Side-chain changes in a nanobody against a staphylococcal protein

The target is a cytosolic protein from Staphylococcus, or possibly one domain of it.

Target sequence: MYFEQGAVVRHKFKVDGFEFMREIAREDDHISILVSTVNNVYVTKTAVASLSDIETAEEIIKQDIYTFIEEQTDELDKIMAYFSKGWG

Starting nanobody: QVQLQESGGGLVQPGGSLRLSCAASGFTFSTYTMRWYRQAPGEEREFVAFITPKGRYTNYADSVKGRFTISRDNGKNTLYLQMNSLKPEDTAVYFCVARDSNGEDSWGQGTQVTVSS

Predicted structure:
Amino acid sequence: MYFEQGAVVRHKFKVDGFEFMREIAREDDHISILVSTVNNVYVTKTAVASLSDIETAEEIIKQDIYTFIEEQTDELDKIMAYFSKGWG
Amino acid sequence: QVQLQESGGGLVQPGGSLRLSCAASGFTFSTYTMRWYRQAPGEEREFVAFITPKGRYTNYADSVKGRFTISRDNGKNTLYLQMNSLKPEDTAVYFCVARDSNGEDSWGQGTQVTVSS
Repeated sequence: MYFEQGAVVRHKFKVDGFEFMREIAREDDHISILVSTVNNVYVTKTAVASLSDIETAEEIIKQDIYTFIEEQTDELDKIMAYFSKGWG
Repeated sequence: QVQLQESGGGLVQPGGSLRLSCAASGFTFSTYTMRWYRQAPGEEREFVAFITPKGRYTNYADSVKGRFTISRDNGKNTLYLQMNSLKPEDTAVYFCVARDSNGEDSWGQGTQVTVSS
């Protein structure tokens, strides 16, 4: 499988009910991986030397995604507690 | 300024258990994602487990899933790793790792775990 220089692949995915966008871009000497929400809120970005290294970076990306989810869930829980949980 | 000190390592027979601790200071522990890594002689460092700042999420390497449990006590600024059903393959130096909001890692000095009959 060839991933040409300048190519960009975008893929939506879900983790724990949250929707994310993974953008993988082939640059001159590396591949960049950006994860954001579908509303373009930044989550994490990393770079790997080649396609074969994407899987090794996946663990760090997973950690960053779950940290982001916890922050969002914690803020929502605080809001709901303040208003006596009006919406679930 | 981030200071991490692991303890609880030692020599244990296969099938045994150990509990590692990591005492943290010099930063606001409750806001950091915490991780355990390990390194066997002549090998690269290997991810073991992580836990999010409030402890809502954890995850494990496949090789330890079901046997190891990561936890934290934010009131005591301490990270834990409960290791059960230990195997010789678990022999390694275990490192406590703190990840800040910029993605920068700070590493402890490590504690040796040796699983041998």

The site was a largely acidic, helical surface running from target Glu59 to Asp77, together with Asp16 in a loop. Numbering is sequential along each chain and follows no antibody scheme. All structures and binding effects were computed, not measured. Each variant was made from the baseline, the best design up to that point, and compared with it.

The run began with binder arginine 35 to leucine, in CDR1. The arginine had hydrogen-bonded to target Gln63 and packed against it. The variant was predicted to bind about as well, and the baseline stood. Leucine only grazed Gln63, and binder Arg99 lost its salt bridge to target Asp64, though binder Asn59 gained a hydrogen bond to target Glu59.

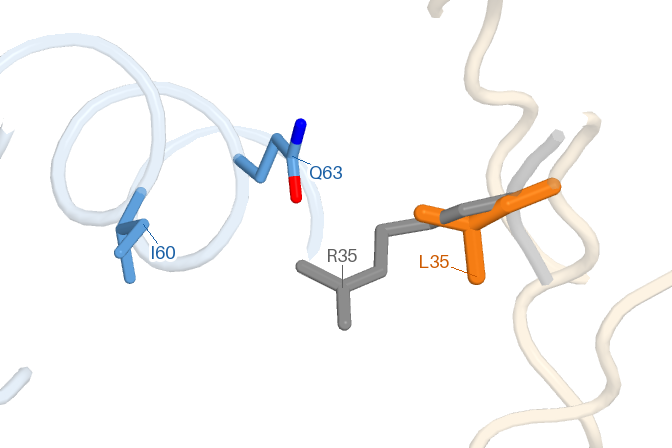
Arginine 35 to leucine near Ile60 and Gln63, with the old side chain gray, the new one orange and target residues blue. In every panel, a dashed line is a polar contact in that particular model; the text counts only contacts that most of the models share.

The same arginine 35, on target Gln63, was then changed to asparagine. This made the nanobody a better predicted binder, and it became the baseline. Asparagine kept the hydrogen bond, and binder Thr33 now packed against Gln63. A compact amide may have suited this setting, though the contacts changed little.

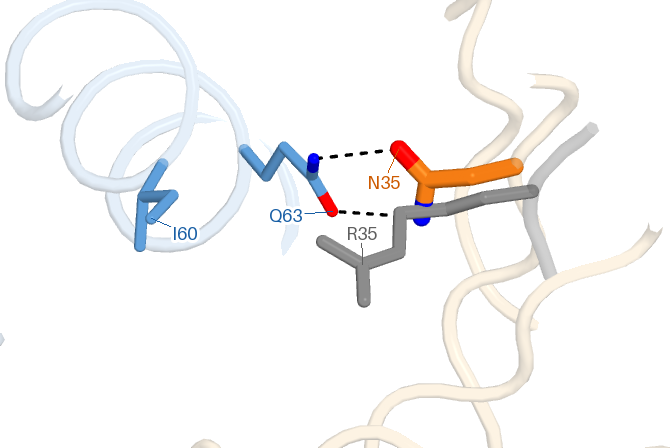
Arginine 35 to asparagine, with target Ile60 and Gln63.

One variant combined binder proline 53 to lysine, glycine 55 to serine and aspartate 105 to methionine. The proline had rested on target Thr67, the glycine had a backbone hydrogen bond to Glu70, and the aspartate had no persistent contact. Predicted binding was stronger, and all three were carried forward. Lys53 made a backbone hydrogen bond to Glu70 and a salt bridge to Glu71, Ser55 kept the backbone bond, and Met105 brushed Ile60. Adding positive charge and removing negative charge plausibly suited an acidic site, but no single change can be credited.

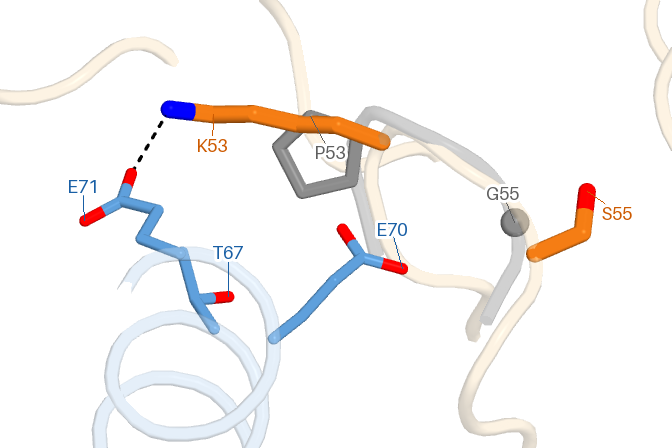
Proline 53 to lysine and glycine 55 to serine, with target Thr67, Glu70 and Glu71.

In the binder's CDR2, phenylalanine 50 to tyrosine, arginine 56 to lysine and tyrosine 57 to isoleucine came together. Phe50 had packed on target Gln63 and Tyr66, Arg56 on Glu70 and Thr73, and Tyr57 on Asp16, Tyr66, Ile69 and Glu70. The modelled interface became far weaker, and the changes were dropped. The nanobody could not be placed reliably, so no new contacts could be read.

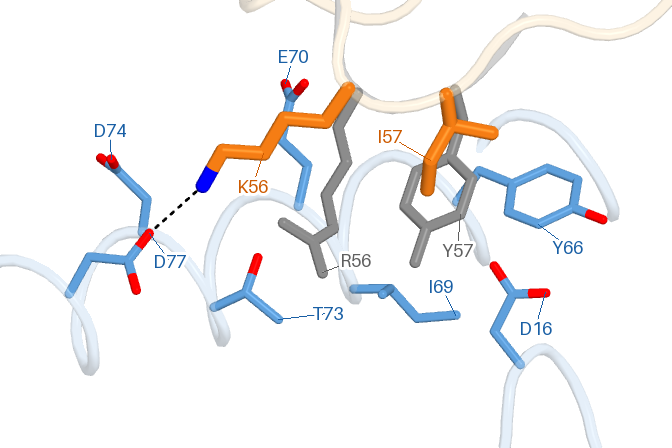
Tyrosine 57 to isoleucine and arginine 56 to lysine, with target residues including Asp16, Tyr66, Glu70 and Thr73.

Next came binder threonine 33 to glutamine, asparagine 35 to glutamine and asparagine 59 to tyrosine. The first two had hydrogen-bonded to target Thr67 and Gln63 respectively, while Asn59 lightly touched Glu59 and Lys62. The variant was predicted to bind worse and was set aside. Both glutamines kept those bonds, and the tyrosine bonded to Glu59 and packed against it and Lys62. These added contacts did not explain the decline.

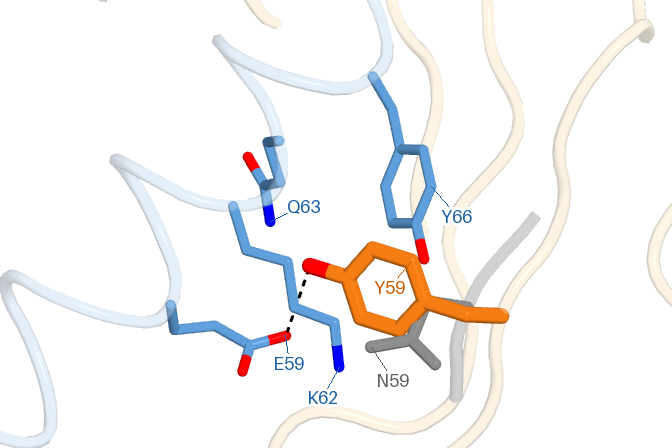
Asparagine 59 to tyrosine, with target Glu59, Lys62, Gln63 and Tyr66.

Binder serine 55, whose backbone hydrogen-bonded to target Glu70, was changed to phenylalanine. This gave a poorer predicted binder, and serine stayed. The ring made only glancing contact with Glu70, and the backbone bond was gone. A bulky side chain may have disturbed a loop shape that glycine and serine allowed.

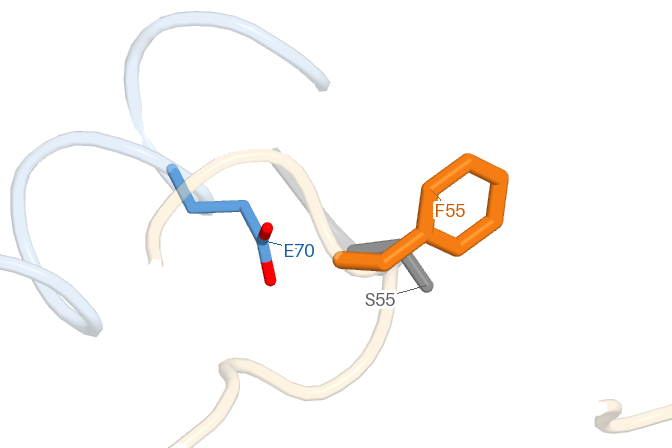
Serine 55 to phenylalanine, with target Glu70.

Binder asparagine 35, hydrogen-bonded to target Gln63, was changed back to arginine. The nanobody was expected to bind about as strongly as before, so asparagine remained. Arginine made the same bond, while binder Thr52 regained packing on Glu70 and Arg99 lost it on Ile60. Asparagine's earlier advantage apparently depended on the surrounding sequence.

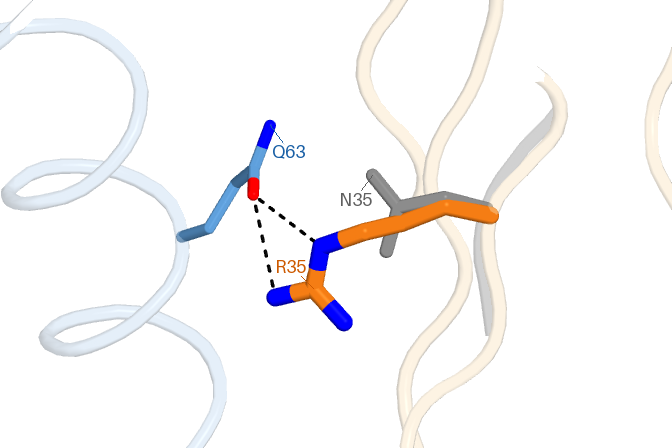
Asparagine 35 to arginine, with target Gln63.

Another variant joined binder asparagine 35 to aspartate, lysine 53 to arginine and arginine 56 to leucine. Asn35 had bonded to target Gln63, Lys53 to Glu70 and Glu71, and Arg56 had lain against Glu70 and Thr73. The computed interface was weaker, and the baseline was unchanged. Arg53 and Leu56 preserved these contacts, but Asp35 had no stable partner. The lost bond or the more negative charge could have been responsible; the changes were not tested separately.

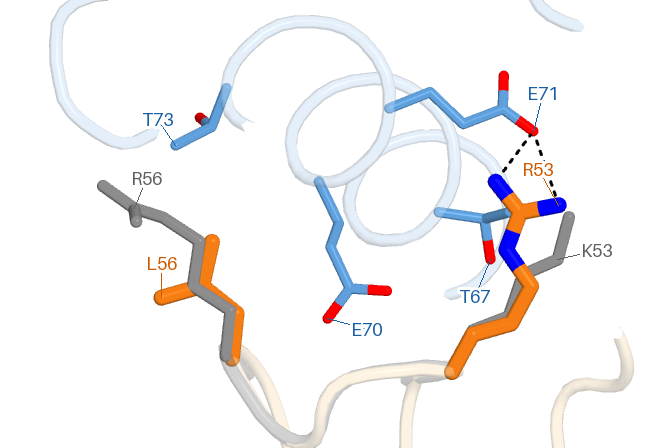
Arginine 56 to leucine and lysine 53 to arginine, with target Thr67, Glu70, Glu71 and Thr73.

Binder threonine 33, hydrogen-bonded to target Thr67, was changed to aspartate. The variant was predicted to bind better and became the baseline. Aspartate kept the bond, binder Lys53 added another to Thr67, and Thr52 packed on Glu70. The carboxylate also sat near the like charge of Glu70, so better seating of CDR2 may have outweighed some repulsion.

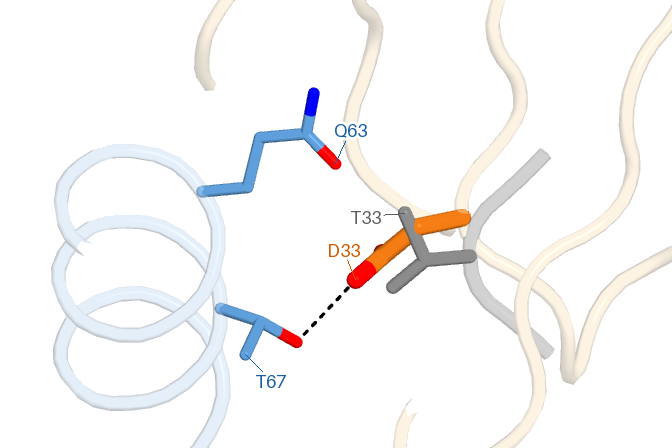
Threonine 33 to aspartate, with target Gln63 and Thr67.

Binder threonine 52 to glutamine altered a residue that packed on target Tyr66 and Glu70 and hydrogen-bonded to the latter. The result was a much poorer predicted binder, which was discarded. Glutamine still bonded to Glu70 but lost the packing, and binder Lys53 lost its hydrogen bonds to Thr67 and Glu70. The longer side chain probably displaced the loop, and a new salt bridge from binder Lys54 to Glu70 did not compensate.

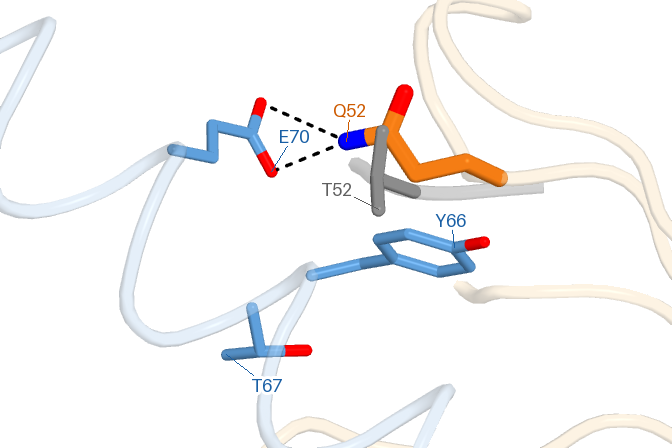
Threonine 52 to glutamine, with target Tyr66, Thr67 and Glu70.

Binder tyrosine 57 was changed to glutamate. The tyrosine had hydrogen-bonded to target Asp16 and packed against it, Tyr66, Ile69 and Glu70. Predicted binding was far weaker, and tyrosine was retained. Glutamate packed only on Tyr66 and brought negative charge close to Asp16, so lost packing and repulsion likely acted together.

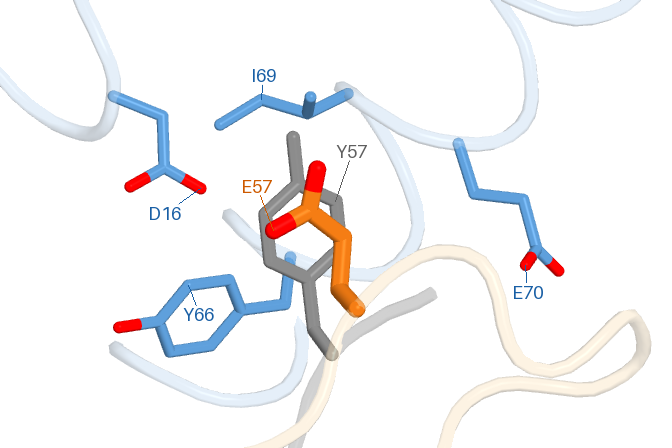
Tyrosine 57 to glutamate, with target Asp16, Tyr66, Ile69 and Glu70.

Binder phenylalanine 50, lying against target Gln63 and Tyr66, was changed to glutamine. The modelled interface became much weaker, and the baseline held. Glutamine still reached Gln63 but not Tyr66, suggesting that the contact between the two aromatic rings mattered.

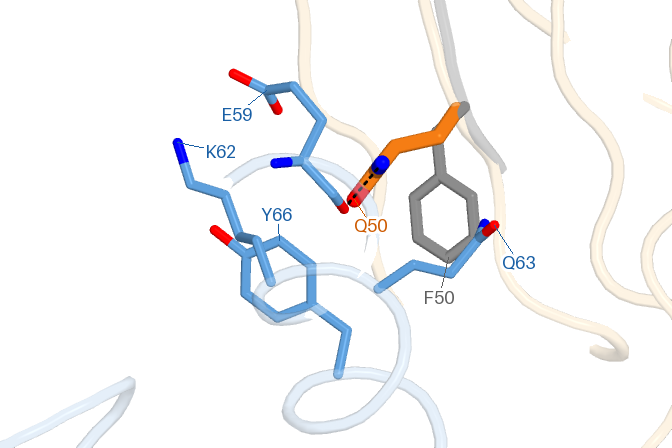
Phenylalanine 50 to glutamine, with target Glu59, Lys62, Gln63 and Tyr66.

Binder tyrosine 57 to aspartate again replaced the ring spanning target Asp16, Tyr66, Ile69 and Glu70. This variant was predicted to bind far worse and was not kept. Like glutamate, aspartate packed only on Tyr66 and sat near Asp16, so shortening the acid apparently offered no relief.

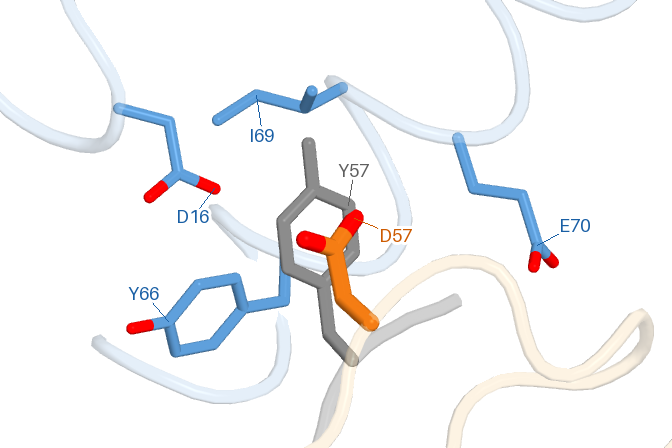
Tyrosine 57 to aspartate, with target Asp16, Tyr66, Ile69 and Glu70.

Binder asparagine 35, the hydrogen-bonding partner of target Gln63, was changed to threonine. That made a poorer predicted binder, and asparagine stayed. Threonine scarcely reached Gln63. The lost bond may have contributed, but it cannot be the whole explanation, since leucine had matched arginine without it in the starting design.

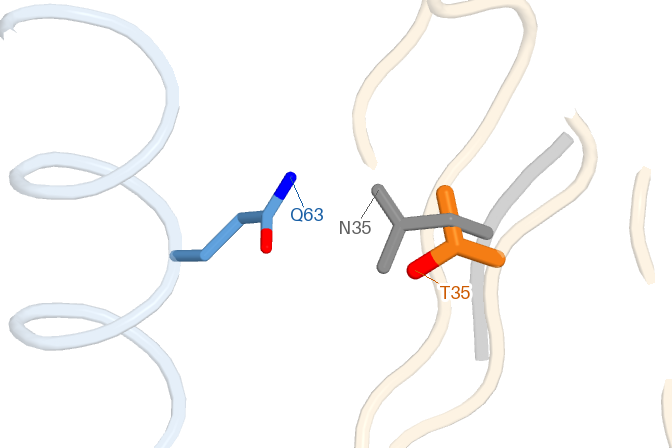
Asparagine 35 to threonine, with target Gln63.

Binder phenylalanine 50, packed on target Gln63 and Tyr66, was changed to lysine. The nanobody was expected to bind far more weakly, and phenylalanine remained. No dependable binding arrangement emerged. Acidic as the site was, a flexible, charged side chain was presumably a poor substitute for a ring against Tyr66.

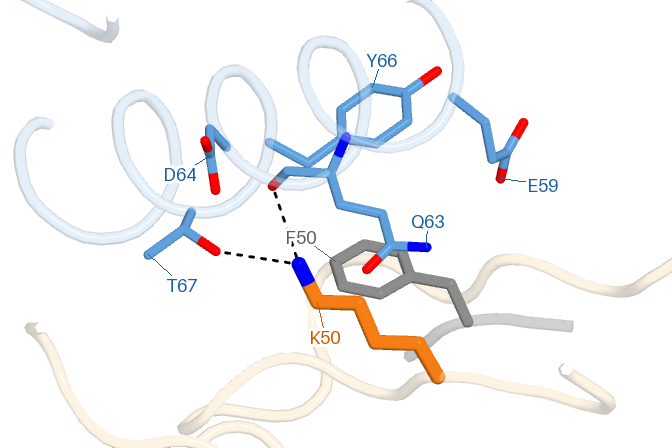
Phenylalanine 50 to lysine, with target residues including Gln63, Asp64 and Tyr66.

Binder tyrosine 57 to alanine removed the ring and hydroxyl that met target Asp16, Tyr66, Ile69 and Glu70. The computed interface was weaker, and the change was dropped. Alanine packed only on Tyr66, and binder Arg56 gained a salt bridge to Asp74, as it had with both acids. The loss was smaller than theirs, suggesting that the ring mattered and that negative charge cost something further.

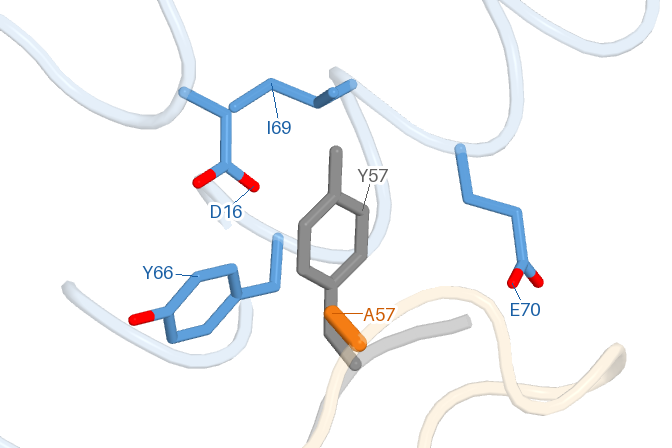
Tyrosine 57 to alanine, with target Asp16, Tyr66, Ile69 and Glu70.

The best design overall carried Asp33, Asn35, Lys53, Ser55 and Met105. It was predicted to bind far better than the start, although its modelled interface was only moderately confident.

Final nanobody: QVQLQESGGGLVQPGGSLRLSCAASGFTFSTYDMNWYRQAPGEEREFVAFITKKSRYTNYADSVKGRFTISRDNGKNTLYLQMNSLKPEDTAVYFCVARDSNGEMSWGQGTQVTVSS

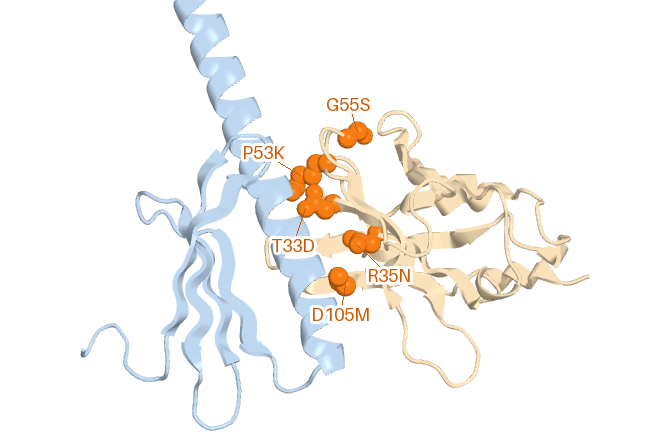
The final complex, with the target pale blue, the binder pale orange and side chains that differ from the start as orange spheres.

The predictions favored an interface carried by CDR2: phenylalanine at binder position 50 against target Tyr66, a small threonine at 52 against Tyr66 and Glu70, and tyrosine at 57 covering Ile69 and bonding to Asp16. Around these, binder Lys53, Lys54 and Arg56 paired with target Glu71, Asp74 and Asp77, and their backbones bonded to Glu70. CDR3 Arg99 paired with Asp64, though none of these charges was tested alone. In CDR1, the predictions favored aspartate at 33 facing Thr67 and asparagine at 35 facing Gln63, with arginine about as good in a later baseline. They argued against glutamine or lysine at 50, a longer side chain at 52, a bulky ring at 55, threonine at 35 and losing the ring at 57, above all to an acid beside target Asp16.